Engineer: The target is a CS domain-containing protein from Ditrysia: MTSQVTPPSVSWAQRNARIFLTFNVECEKPDINIEPKSITFKGICEPEKKMHEVLIPLYAEVDPKKSMWVNKGRLIEVLLAKEKVDEPYWPSLTSDKKKHHWLKVDFNRWQDEDESGDDLDNMNDMFSDKDMNIQFGGDNEKDDSSSGEEEDLPDIE

The starting design is a helical minibinder of 67 residues: SAAEELANMLLQQIFIEENMSSSEKARVARLAIRFVKGKPDAEEARRELARLLEGYPELREIFEKIQ

Backbone model:
């Protein structure tokens, strides 16, 4: 009898260029891996200090180097960059054609094609000026973004 | 909310529907979301969604509970 790992609760939304994901768990050191066709989460999470893990096979490709996440304490927010932005909206987050009890739509962040602003609006809706530990999907190798003071994040008022 | 929970049930059932193409699934999902969010065209979205779901009794049953 094998023990089964508990998936975290996940909320998702899409816009023209981005997928918004939220892992609704409090984990101090989450292990998040973003690949072109999947995102993996692992973490020992509150309140019971139990392992939560999920592999999400994505409906279509994302660009890990343009995708990012931040641990906000009570939850973890992810902004995935769609590889192809002139394609129809995704019919589902996942490609595996299964119901997932852990997965729900975030109707508040969802914007249809006629509502979607530019990518700066997506960044502002996900991140605040106080988010200090934004991680990028391509950061698990030697690509270190700490080489200068000017970040690639635009500061638009 | 109860409407958002029913909408999530509908979306999950749409995703596994074997007789609906990916483009149909995307269109049906978009209409459901526009209806739930109360967009200015929500009544048009509701009518179009009802028409598209005529061939899918389980989906239509969930949809009618959302109103």
């Amino acid at each position: 009898m094998t023990s089964q790992v508990t998936p975290p609760s996940v909320s998702w939304a899409q816009r023209n260029a981005r997928i918004f994901l939220t892992f609704n768990v409090e984990c101090e050191k989450p292990d998040i891996n973003i690949e072109p066709k999947s995102i993996t989460f692992k973490g020992i999470c509150e309140p019971e200090k139990k392992m939560h893990e999920v592999l999400i096979p994505l409906y279509a490709e994302v660009d890990p180097k343009k995708s990012m996440w931040v641990n906000k304490g009570r939850l973890i927010e992810v902004l995935l960059a769609k590889e192809k932005v002139d394609e129809p909206y995704w019919p589902s987050l996942t490609s595996d054609k299964k119901k997932h009890h852990w997965l729900k739509v975030d109707f508040n962040r969802w914007q249809d094609e006629d509502e979607s602003g530019d990518d700066l609006d997506n960044m502002n809706d996900m991140f605040s000026d106080k988010d200090m530990n934004i991680q990028f999907g391509g950061d698990n190798e030697k690509d270190d973004s700490s080489s200068g003071e000017e970040e690639d994040l635009p500061d638009i008022e | 909310s109860a409407a958002e929970e029913l909408a999530n049930m509908l979306l999950q059932q749409i995703f596994i529907e074997e007789n609906m193409s990916s483009s149909e699934k995307a269109r049906v999902a978009r209409l459901a979301i526009r209806f739930v969010k109360g967009k200015p065209d929500a009544e048009e979205a509701r009518r179009e969604l009802a028409r598209l779901l005529e061939g899918y009794p389980e989906l239509r049953e969930i949809f009618e509970k959302i109103q």

Where do they meet?

Analyst: The binder's first helix lies along the target's K97 to K99, K104 and V105. Its second helix reaches the target's P91, W110 and an acidic loop around D112, and both helices touch F107. All structures and binding effects here come from computation, not measurement.

Engineer: Assuming a mutant with A to Q at position 29 were built, would it bind better than the start?

Analyst: Most likely, yes, and it becomes the reference. In the second helix, A29 only grazes the target's P91. Glutamine reaches far enough to hydrogen-bond with the backbone of the target's W90 and P91 and rest against W110. Its amide probably suits a loop with backbone groups available for pairing.

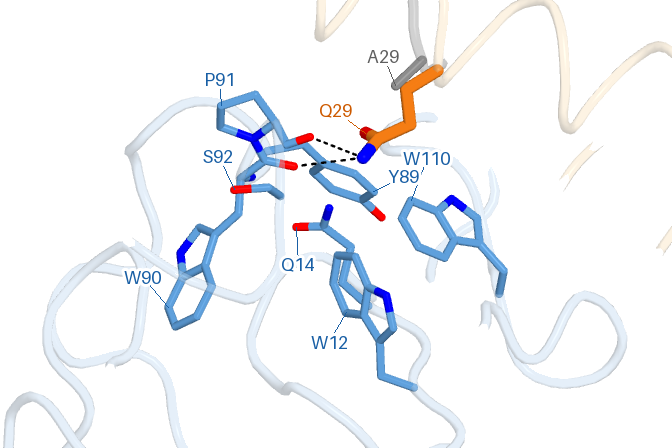
A to Q at position 29 near the target's W90, P91 and W110, with the old side chain gray, the new one orange and target residues blue. Throughout, dashed lines are the polar contacts of just the one model drawn; the description keeps to bonds found in a majority of the models.

Engineer: Does binding improve with A to L at position 7, I to T at 16 and V to I at 36?

Analyst: No, it is predicted to be about the same, so the reference stays. Binder positions 7 and 36 still lean on the target's F107, and position 16 on K98 and K99. Each keeps its partners, though the substitutions could have offsetting effects.

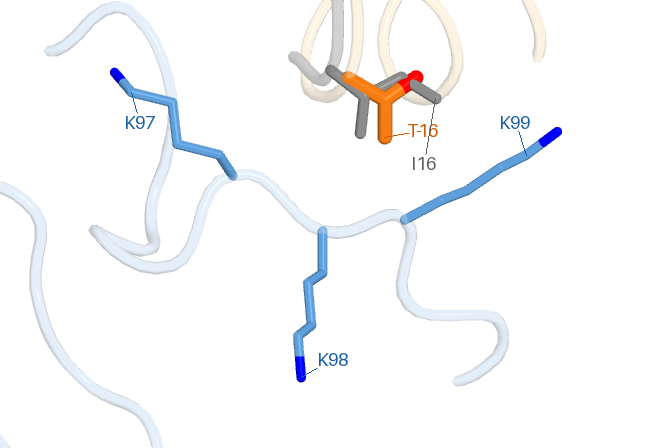
I to T at position 16, with the target's K97, K98 and K99.

Engineer: What is the expected outcome of R to I at position 34?

Analyst: Likely impaired relative to the reference. R34, in the second helix, forms a salt bridge with the target's D112. Isoleucine is shorter and uncharged and finds no lasting contact, so the lost charge pairing is a plausible cause.

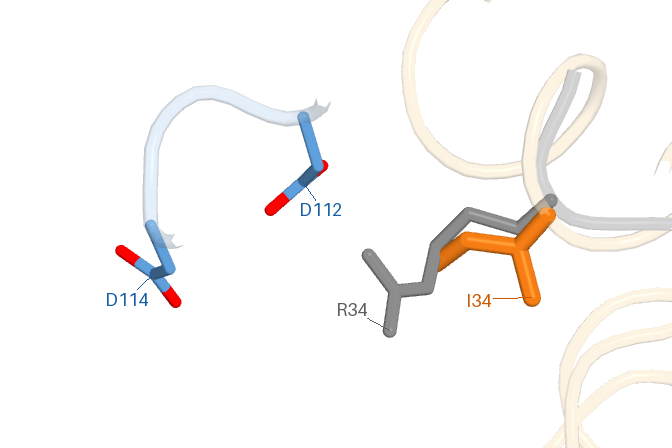
R to I at position 34, with the target's D112 and D114.

Engineer: Is Q to Y at position 29 an improvement?

Analyst: No, it is predicted to be a large step backward. Glutamine bonds to the backbone of the target's W90 and P91, whereas the tyrosine mutant cannot be placed reliably, leaving its contacts unknown. A bulky, rigid ring may not fit where the slender amide does.

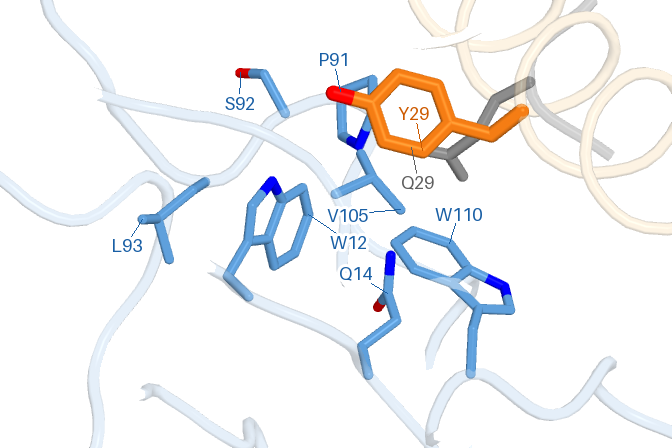
Q to Y at position 29, with target residues including W12, Q14, P91 and W110.

Engineer: Would a mutant with R to H at position 30 beat the reference?

Analyst: Probably not; they would be even. R30, in the second helix, forms salt bridges with the target's D112, E113 and D114, while histidine only brushes D112. Those bridges appear to add little, perhaps because water competes for the charges.

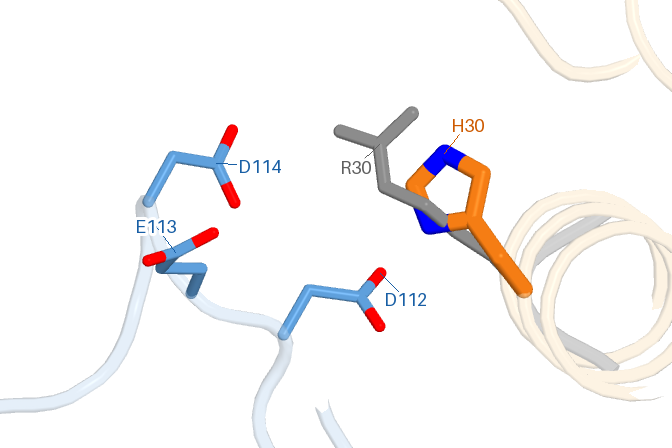
R to H at position 30, with the target's D112, E113 and D114.

Engineer: Does the binder hold the target better with K to I at position 25?

Analyst: No, about the same in the predictions. Lysine, early in the second helix, skims the target's P91, and isoleucine settles against it. A nonpolar side chain suits the proline ring, but this contact seems too minor to matter.

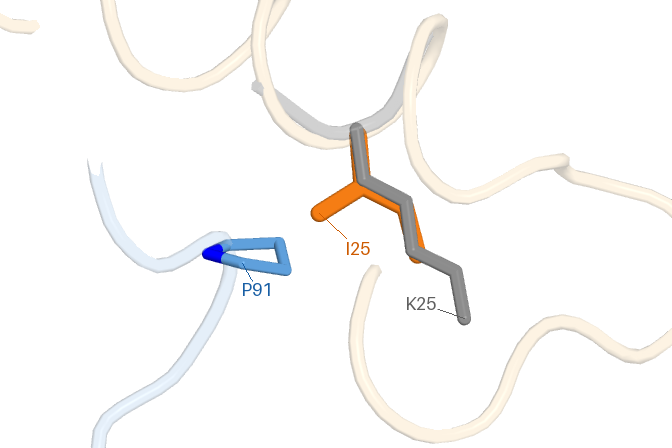
K to I at position 25, with the target's P91.

Engineer: What should we expect from R to S at position 34?

Analyst: Binding is likely weaker than the reference's. Serine hardly reaches the target's D112, and the salt bridge disappears. Since a polar and a nonpolar replacement both fall short, arginine's reach and positive charge are probably what count.

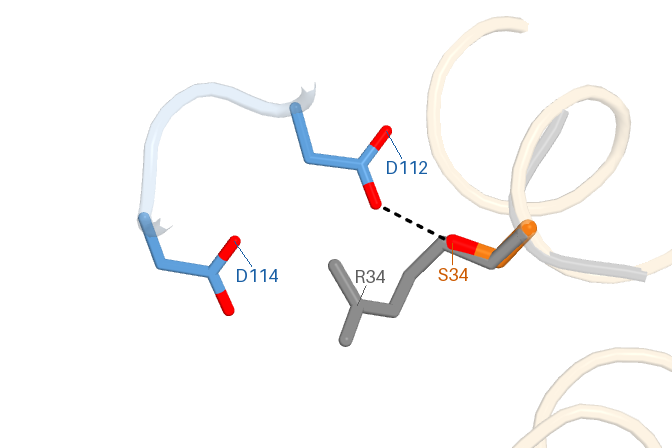
R to S at position 34, with the target's D112 and D114.

Engineer: Is the mutant with A to I at position 26 an improvement?

Analyst: Yes, a predicted improvement, and the new reference. Alanine in this second-helix position scarcely meets the target's P91, while isoleucine lies against both Y89 and P91. The larger hydrophobic side chain probably shields their rings from water.

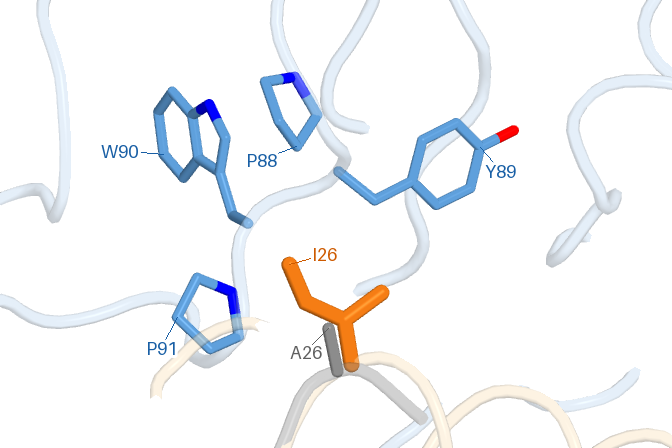
A to I at position 26, with the target's P88, Y89, W90 and P91.

Engineer: Suppose we combine I to V at position 26, Q to A at 29 and K to L at 39. Would that beat the reference?

Analyst: Probably not; it would fall short. Valine still touches the target's Y89 and P91. Alanine gives up the backbone bonds to W90 and P91 and the contact with W110, and leucine, in a binder loop, drops the salt bridge to the target's E115. This mutant alone cannot apportion the loss.

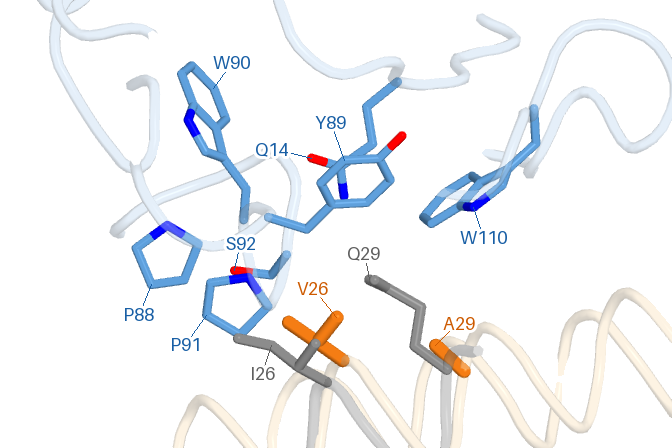
I to V at position 26 and Q to A at 29, with target residues including Y89, W90, P91 and W110.

Engineer: Does binding improve with F to T at position 15?

Analyst: Yes, it is predicted to be better, and this becomes the reference. In the first helix, phenylalanine touches the target's S92, S95 and K97, while threonine keeps only K97. The contacts do not explain the gain, though a small polar residue may sit more comfortably against this polar loop.

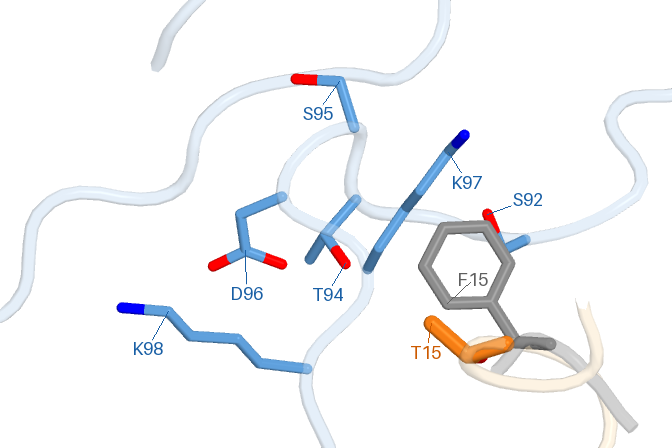
F to T at position 15, with target residues including S92, S95 and K97.

Engineer: What is the expected outcome of Q to A at position 29 alone?

Analyst: Likely much impaired relative to the reference. Alanine cannot bond to the backbone of the target's W90 and P91, and it loses the packing against P91 and W110. With nothing else substituted, this points to glutamine as an anchor.

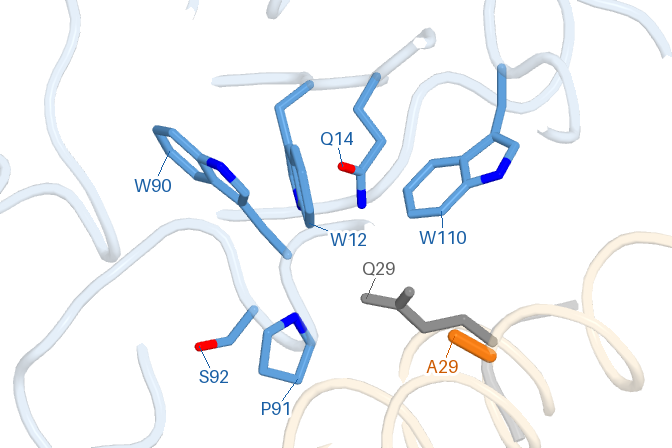
Q to A at position 29, with target residues including W90, P91 and W110.

Engineer: Is Q to T at position 29 an improvement?

Analyst: No, the predictions make it a step backward. Threonine keeps contact with the target's W110 but makes no hydrogen bond to W90 or P91. Polarity alone seems insufficient: the side chain must also reach the backbone.

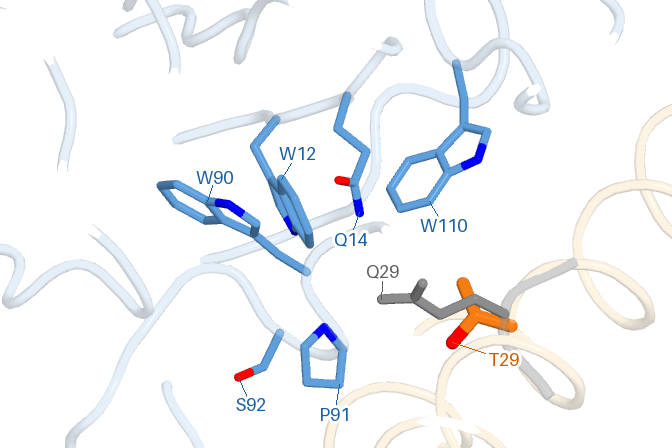
Q to T at position 29, with target residues including W90, P91 and W110.

Engineer: If built, would a mutant with R to Y at position 30 outdo the reference?

Analyst: Probably not; they would be level. Tyrosine preserves arginine's packing against the target's D112 but loses the salt bridge to E113. As with histidine, the charge looks dispensable here, unlike at binder position 34 one turn away.

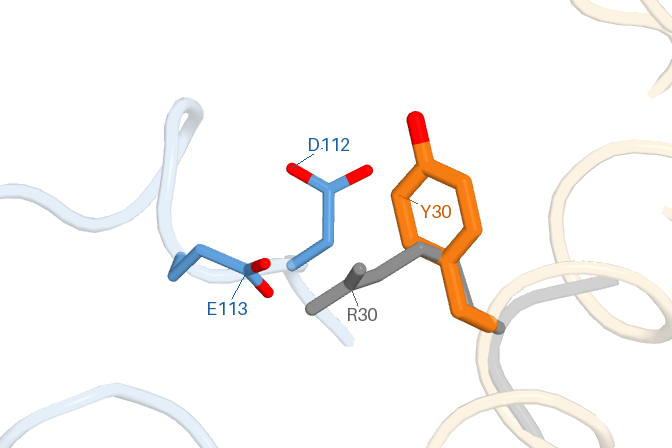
R to Y at position 30, with the target's D112 and E113.

Engineer: Does it bind better with I to L at position 26, I to Q at 33 and K to Q at 37?

Analyst: No, far worse by prediction. L26 still meets the target's Y89 and P91. Binder position 33 keeps W110 but trades F107 for D112, and position 37 keeps its bond to the W110 backbone and adds one to that of F107. A polar amide replacing isoleucine between aromatic rings could be costly, as could losing lysine's charge near the acidic loop, but neither is isolated.

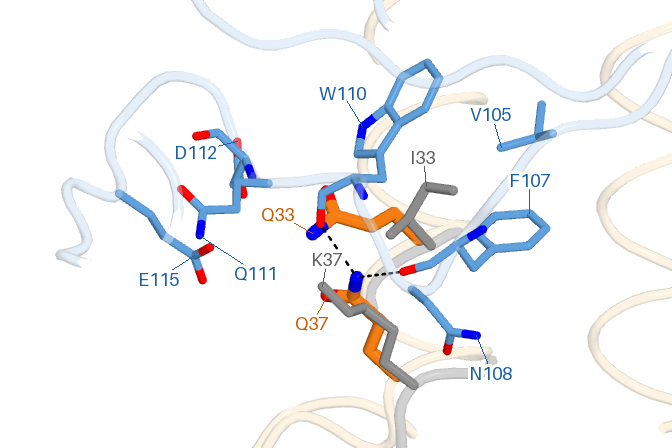
I to Q at position 33 and K to Q at 37, with target residues including F107, W110 and D112.

Engineer: What is expected of V to L at position 36?

Analyst: Binding is likely comparable to the reference's. Both side chains sit against the target's F107 from the second helix. Valine apparently supplies enough hydrophobic surface already.

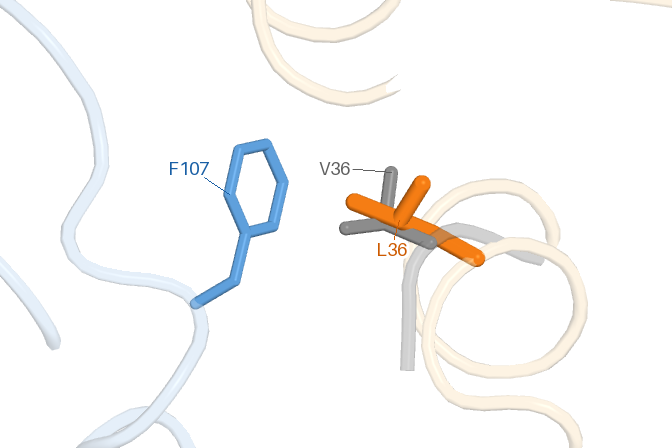
V to L at position 36, with the target's F107.

Engineer: Is a mutant with A to R at position 3, Q to D at 12 and E to A at 64 an improvement?

Analyst: Yes, a predicted improvement, so it becomes the reference. Binder positions 3 and 64, in the first and fourth helices, have no persistent target contact before or after. D12, in the first helix, keeps glutamine's contact with the target's K99 and its bond to the H100 backbone, but loses the packing on H100 and the bond to the L103 backbone. A negative charge may suit this lysine-rich loop, though no salt bridge appears and no single substitution can take the credit.

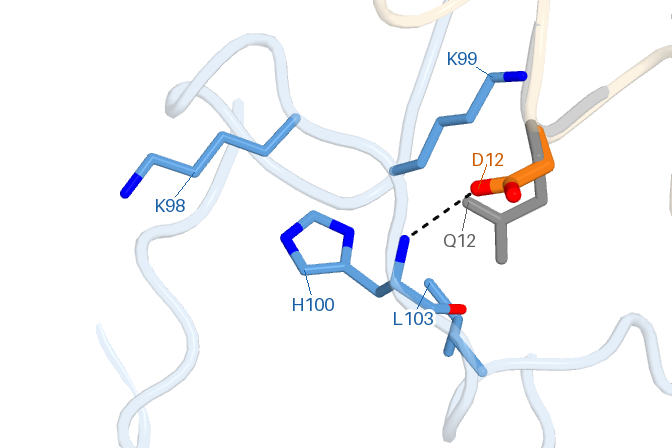
Q to D at position 12, with the target's K98, K99, H100 and L103.

Engineer: Which design is best overall?

Analyst: That last mutant, which is predicted to bind far better than the start, with a confidently modelled interface. It carries the substitutions that give R3, D12, T15, I26, Q29 and A64.

Its sequence is: SAREELANMLLDQITIEENMSSSEKIRVQRLAIRFVKGKPDAEEARRELARLLEGYPELREIFAKIQ

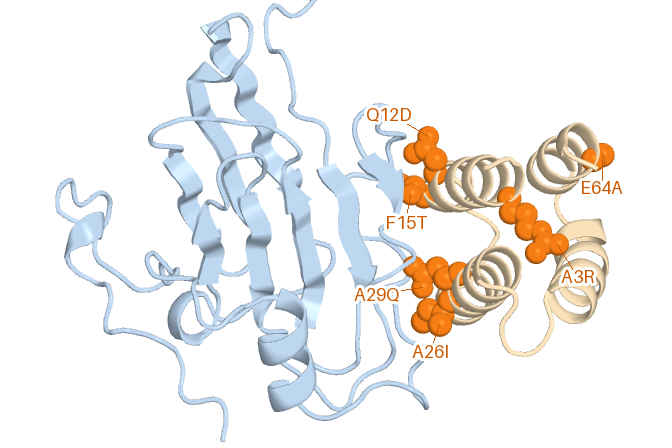
The final complex, with the target pale blue, the binder pale orange and side chains that differ from the start as orange spheres.

Engineer: So what does this target want from a binder?

Analyst: The predictions favor glutamine at binder position 29 to reach the backbone of the target's W90 and P91, a sizeable hydrophobic residue at 26 against Y89 and P91, and arginine at 34 to pair with D112. Along the target's lysine-rich loop, they favor threonine over phenylalanine at binder position 15 and, less certainly, aspartate at 12.

The modelled interface also rests on the binder's A7, I33 and V36 around the target's F107, and on backbone hydrogen bonds from the binder's N8 to V105 and K37 to F107 and W110. Binder positions 25, 30 and 36 tolerate the replacements tried. The predictions argue against a short or bulky residue at 29, an uncharged one at 34, and the combination of leucine at 26 with glutamines at 33 and 37.